Designing a nanobody against a BrnT family toxin

The target is a bacterial BrnT family toxin: MPGQPECSNILLVKCEWDEHKSAANKAKHGFSFEDAERFDWDTAITDPDVRKDYGEDREIAIGCLDRSICVLVYTKRGGIVRIISLRKANKRERKHYEEAA

The starting binder is a nanobody of 126 residues: QVQLVESGGGLVQPGGSLRLSCAASGFNFSSFAINWVRQPPGKGLEWVSGISGRRGTPTYADSVEGRFTIIRDNDKKMVYLQMTSLKTEDTAVYYCAKDNIAFDGIENPEALLDSEGQGTQVTVSS

This is the structural model for those sequences.
């Protein structure tokens, strides 16, 4: 399906995002949501995002993106992954991933 | 659904030993640190010990280091807390909890408990 955004490492699922939020994420964190295509889902660790009640089930993943450990926040809607934010992991988060991998 | 079930508590004398068990299910066990936290009577939660996921690196609160040993068995999805040289100050309800990507359980023990286990009572008394 040429011209559609998709997460190459998420078999049987498609990714989607708001382009304005992707641009805002790039301005804030240095990543567009297209960069999530290079996120290594196979070795990622995922967990529910319990930081607050968002009115929807958000998930948080920590994993490799290029040469960095990154944190990806997303929801699932009918088998589609909706990307909410993408950033580098902080020191605590990176250590968690390295100790679990 | 994530479940962690504690067992092995009881009444022991000062200087005695006890081994707590934690049975885990509903998540990718080897990918997460598991922590023991405790609540002494009338007090808040206190982090006791943790063990990292696949590497299995243990950490301990100063108050228990040298007396308690945390062990995990990833094949059985079990974590144990071997307690020795028990003191009356160790009297508490002990909970095991899965660590979170969002929170560090060492600095935020309250964030680890989402009303999942009932805990297991340890009472150290003569």

Numbering runs sequentially along each chain, not by an antibody scheme. The site spans target strands bearing I45, D47, I60 and I62, a loop with V50 and R51, and the terminal helix with R92 and E99. At the start, binder I101 lies against the strands, binder K98 forms a salt bridge with target D47, and binder S52, R55 and T57 hydrogen-bond to target E99.

Nothing here is measured; all structures and outcomes are computed. Each trial makes one or more swaps in the template, the best binder design so far.

1. Could N100→H weaken the interaction with the target? Unlikely; predicted binding stays similar. The asparagine only grazes target D47 and V50, while the larger histidine ring rests against V50. That closer contact brings no clear gain, and the template is unchanged.

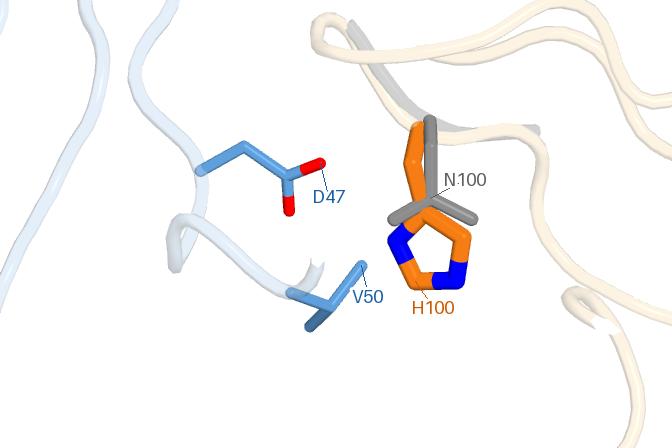
N100→H near target D47 and V50, with the old side chain gray, the new one orange and target residues blue. Throughout, dashed lines are the polar contacts of just the one model drawn; the text follows the consensus of the predictions, so the two can differ.

2. How does S31→E affect the thermodynamic favourability of binding? It is predicted to go down. Serine sits against target I45, but the glutamate variant has no reliable placement. A longer, charged side chain may be awkward in this setting, though no contacts confirm that. Serine stays.

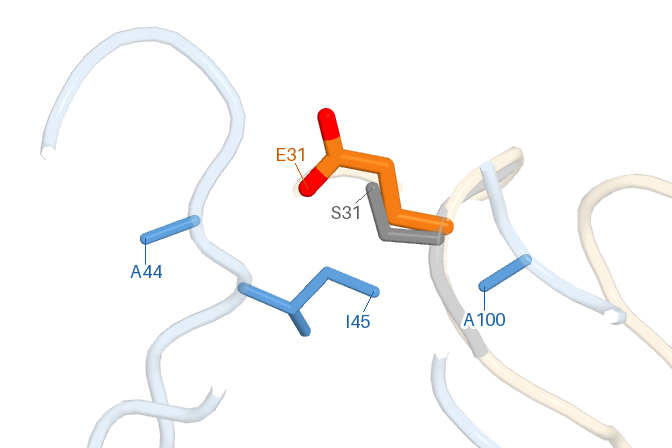
S31→E overlaid on the template's pose, near target A44, I45 and A100.

3. Does the A33→P variant bind less well than the template? Yes, it is predicted to, and it is set aside. Alanine has no steady target contact, and the proline variant cannot be placed with confidence. Proline restricts the backbone, which might disturb this template's fit.

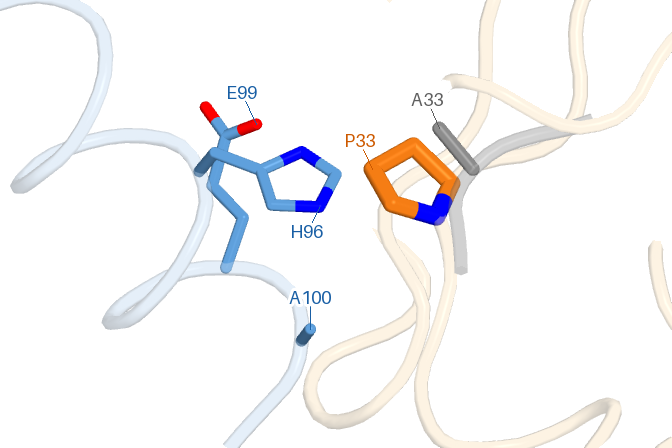
A33→P near target H96, E99 and A100.

4. Would S31→Y/S52→Q/D104→R tend to improve or spoil binding? It tends to spoil predicted binding and is dropped. In the template, binder S31 touches target I45, binder S52 hydrogen-bonds to target E99, and binder D104 lies against target R92. The variant's contacts are uncertain. Crowding or repulsion between arginines is plausible, but no swap can be singled out.

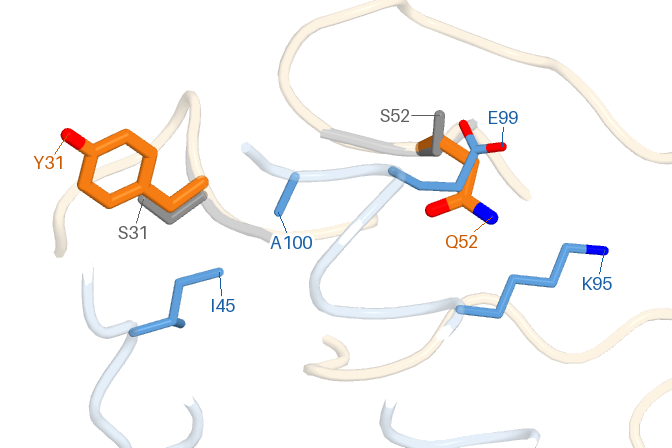
S31→Y/S52→Q overlaid on the template's pose, near target I45, K95, E99 and A100.

5. What happens to binding with N100→H/I101→L/D104→S? It is predicted to go up, and this variant becomes the template. Leucine keeps isoleucine's contacts with target I45, T46, D47, I60 and I62, reaches target H96, and adds a backbone hydrogen bond to target R92. Histidine rests on target V50, while serine largely gives up aspartate's contact with R92. The histidine swap alone changes little, but the gain cannot be assigned to either of the others.

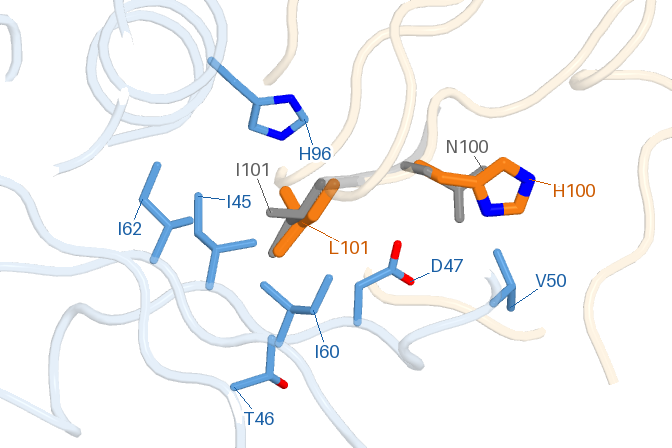
N100→H/I101→L among target I45, D47, V50, I60, I62 and H96.

6. Could S31→N/A33→H/H100→N weaken the interaction? Yes, it is predicted to weaken it greatly, so the template stands. Binder S31 now touches target I45 and hydrogen-bonds through its backbone to target H96, which binder A33 grazes; binder H100 meets target V50. No dependable arrangement emerges for the variant. Asparagine and histidine behave alike at 100 in trial 1, so added bulk at 31 or 33 is the likelier cause.

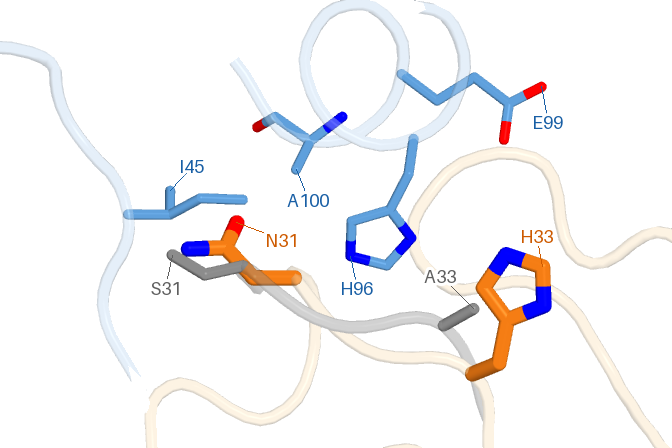
S31→N/A33→H near target I45, H96, E99 and A100.

7. How does A33→P affect the favourability of binding in the current template? Computed favourability rises sharply, and the swap is kept. Where alanine only brushes target H96, the proline ring packs against it. Binder F32 also gains contact with H96, and binder R54 with target A101. The same swap loses in trial 3, so its benefit appears to depend on the changes from trial 5.

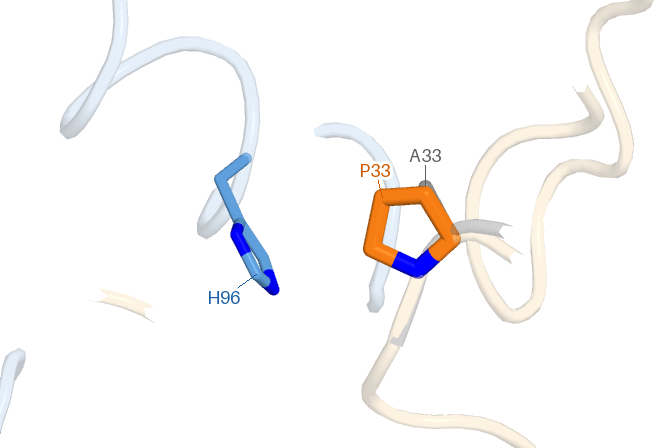
A33→P beside target H96.

8. Does P33→S/H100→I/D114→F bind less well than the template? Yes, far less well by prediction, and it is discarded. It removes the rings that meet target H96 and V50, while binder D114 has no steady contact to lose. Losing proline is a plausible cause, but the new contacts are unresolved and the swaps cannot be separated.

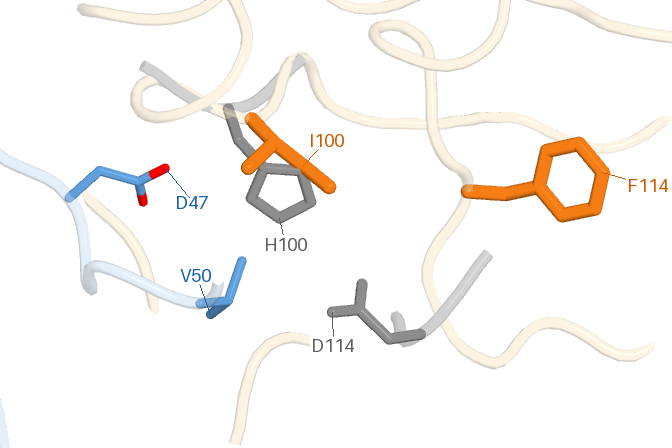
H100→I/D114→F, shown with target D47 and V50.

9. Would S30→V/S31→E/T57→R tend to improve or spoil binding? It tends to improve predicted binding, and all three swaps enter the template. Arginine replaces threonine's hydrogen bond to target E99 with packing and a salt bridge. Valine, like serine, only skims target A100, and glutamate preserves the contacts with target I45 and H96 despite its poor showing in trial 2. The new charge pair may explain the gain, though it is not tested alone.

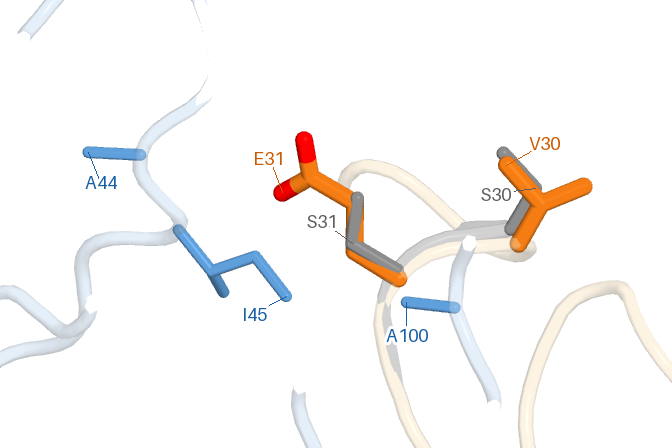
S30→V/S31→E near target A44, I45 and A100.

10. What happens to binding with S52→N? It is predicted to fall steeply, so serine stays. Its small hydroxyl side chain hydrogen-bonds to target E99, which asparagine hardly touches. Binder R54 and R55 also lose their backbone hydrogen bonds with E99, suggesting that the larger amide displaces this whole loop.

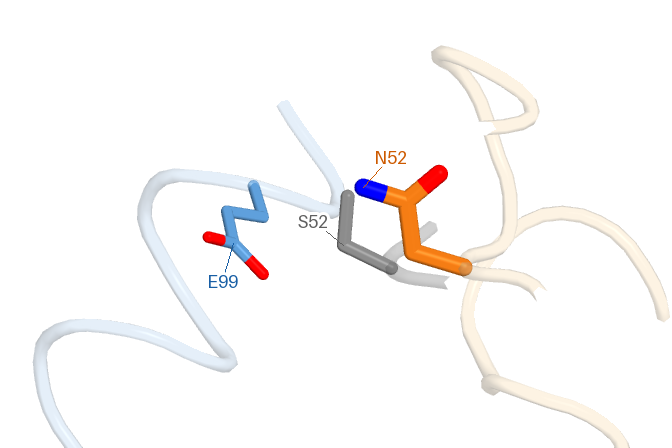
S52→N beside target E99.

11. Could E31→D/P33→A/G53→A weaken the interaction? Yes, the predicted loss is large, and none of the swaps is kept. In the template, binder E31 rests on target I45, binder P33 on target H96, and binder G53 lies at the edge of target E99 and A100. The variant cannot be positioned reliably. Removing the proline ring or adding a methyl group at 53 could each contribute.

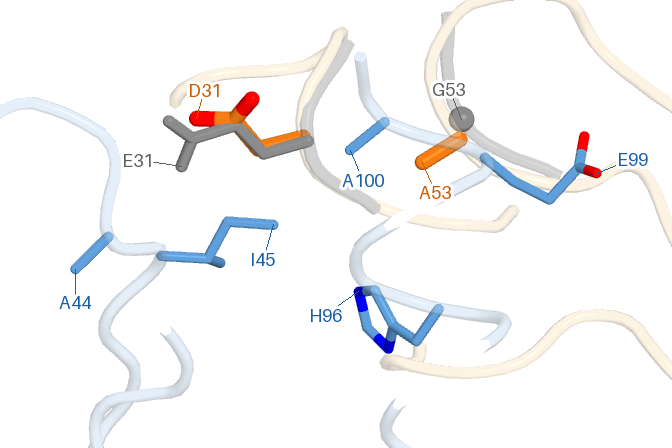
E31→D/G53→A overlaid on the template's pose, near target I45, H96, E99 and A100.

12. How is the favourability of binding affected by R55→H? It goes down in the prediction, and arginine remains. Histidine retains the packing and backbone hydrogen bond with target E99 and adds a hydrogen bond to the backbone of target A101. However, binder R54 loses contact with A101. That loss, or less positive charge near E99, may outweigh the new bond.

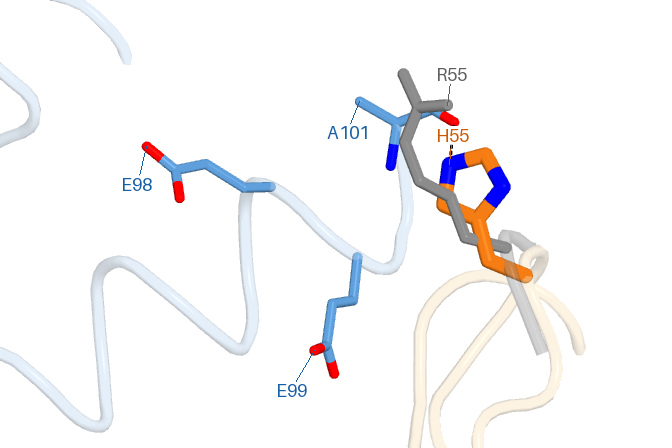
R55→H near target E98, E99 and A101.

13. Does R55→Y/L101→T/S104→L bind less well than the template? Yes, modelled binding is much poorer, and the template holds. Binder R55 engages target E99, binder L101 covers the target strands, and binder S104 grazes target R92; where their replacements sit is unclear. Smaller, polar threonine may cover the target's isoleucines poorly, though the other swaps could share the blame.

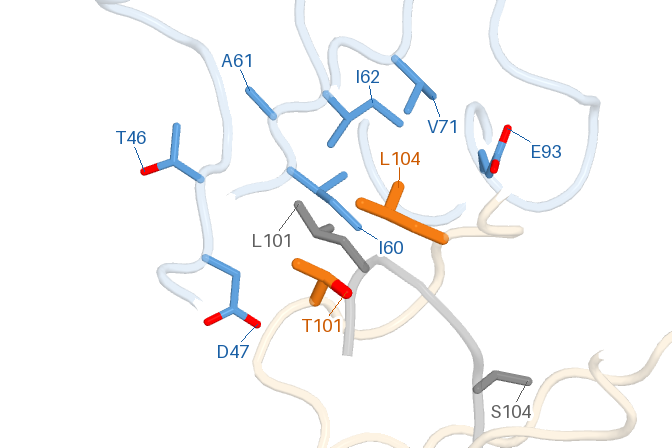
L101→T/S104→L, shown with target T46, D47, I60, I62 and E93.

14. Would A102→E tend to improve or spoil binding? It is predicted to spoil it badly and is rejected. Alanine fits against target R51 and hydrogen-bonds through its backbone to target R92. Glutamate might seem suited to these arginines, yet no convincing complex results. Space may be too tight, or nearby target D49 and E93 may repel it.

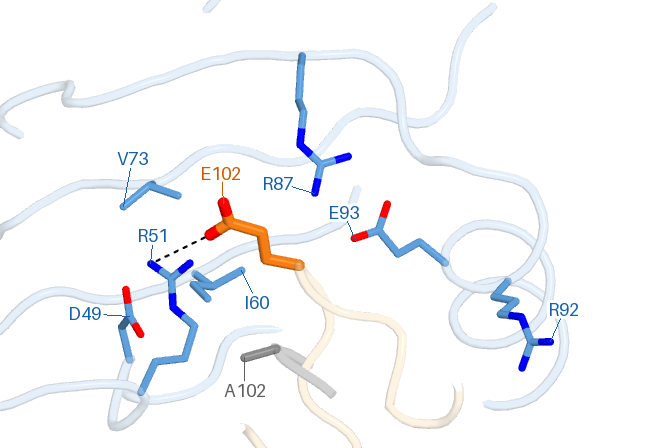
A102→E among target D49, R51, R87, R92 and E93.

15. What happens to binding with L101→I? It is expected to stay put, and the template keeps leucine. Isoleucine loses contact with target H96 but preserves the strand packing and the backbone hydrogen bonds to target D47 and R92. Either hydrophobic shape seems adequate, which cautions against crediting leucine alone for trial 5.

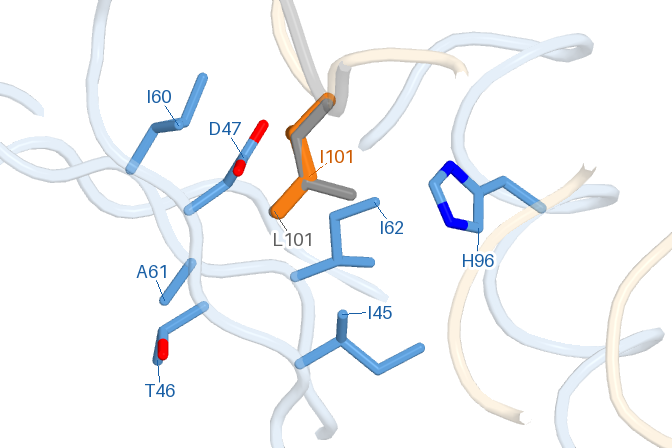
L101→I among target I45, D47, I60, I62 and H96.

16. Could G53→H/F103→V/S104→W weaken the interaction? Yes, severely, according to the prediction, so it is not adopted. Binder F103 leans on target V50, while binder G53 lightly touches target E99 and A100, and binder S104 skims target R92. The variant's placement is unresolved. Two bulky rings may crowd the interface, and valine may fall short of V50.

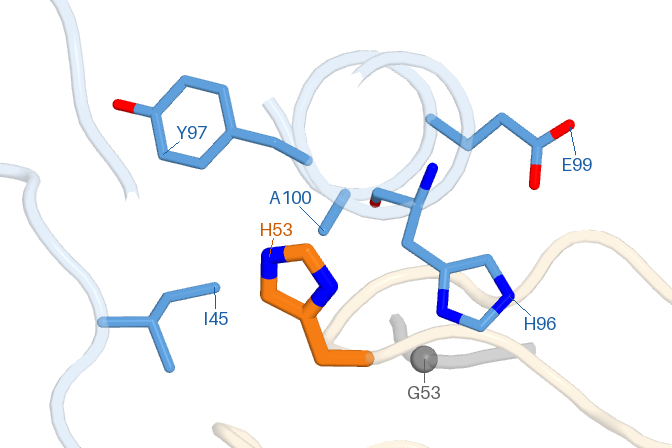
G53→H near target I45, H96, Y97, E99 and A100.

17. How does V30→I affect the favourability of binding? Computed favourability goes down, so valine stays. Both side chains make only glancing contact with target A100, and the contacts do not explain the difference.

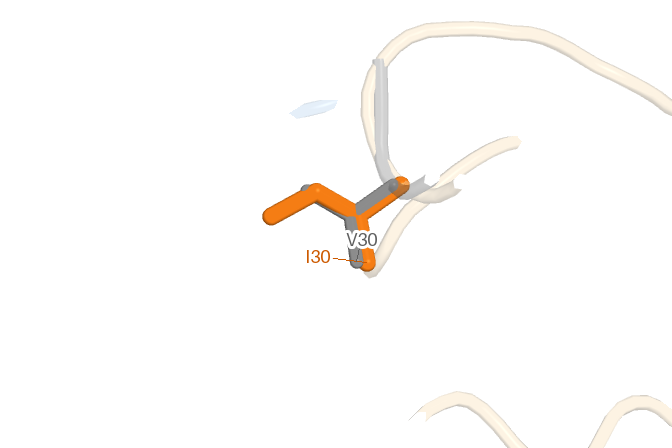
V30→I, with no target residue close enough to draw.

18. Does E31→V/R54→I/L101→D bind less well than the template? Yes, predicted binding is far weaker, and the template is retained. Binder E31 meets target I45 and H96, binder R54 holds target E99 through A101, and binder L101 covers the strands. The variant yields no trustworthy contacts. Placing aspartate among the target's isoleucines and beside its D47 is probably costly, although that swap is not isolated.

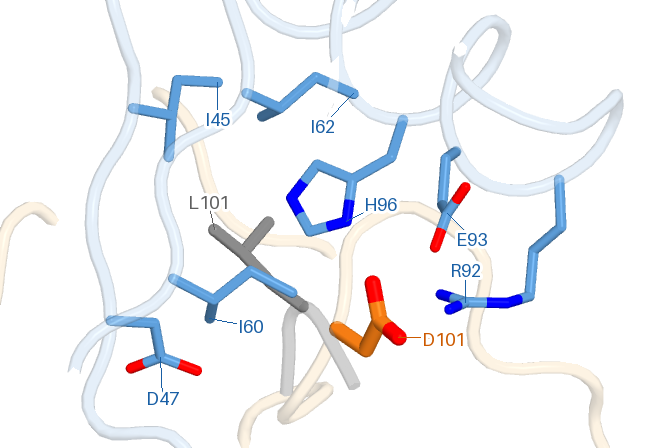
L101→D overlaid on the template's pose, among target I45, D47, I60, I62, R92 and H96.

The best design comes from trial 9 and carries S30→V/S31→E/A33→P/T57→R/N100→H/I101→L/D104→S. It has a confidently modelled interface and is predicted to bind far better than the start.

Its sequence is: QVQLVESGGGLVQPGGSLRLSCAASGFNFVEFPINWVRQPPGKGLEWVSGISGRRGRPTYADSVEGRFTIIRDNDKKMVYLQMTSLKTEDTAVYYCAKDHLAFSGIENPEALLDSEGQGTQVTVSS

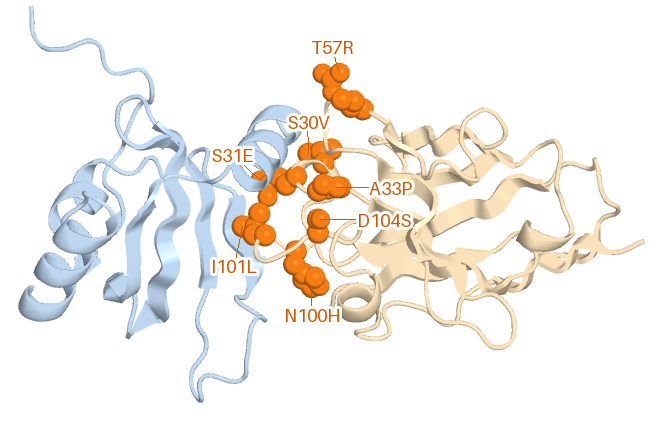
The final complex, with the target pale blue, the binder pale orange and side chains that differ from the start as orange spheres.

What does this target want from a binder? The predictions favour leucine or isoleucine at binder position 101, covering target I45, I60 and I62, with a small alanine beside it at 102. Along the helix, they favour serine at binder 52 and arginine at 55 to hold target E99, with arginine at 57 probably helping through its salt bridge. Proline at binder 33 suits target H96, but its benefit appears only with the swaps at 100, 101 and 104 in place. Binder F32 and K98 both engage target D47, though neither is varied.

The predictions disfavour asparagine at binder 52 and glutamate at 102 most clearly, and also histidine at 55 and isoleucine at 30. Polar residues at 101 and anything larger than glycine at 53 look risky too, although that evidence comes only from combined swaps.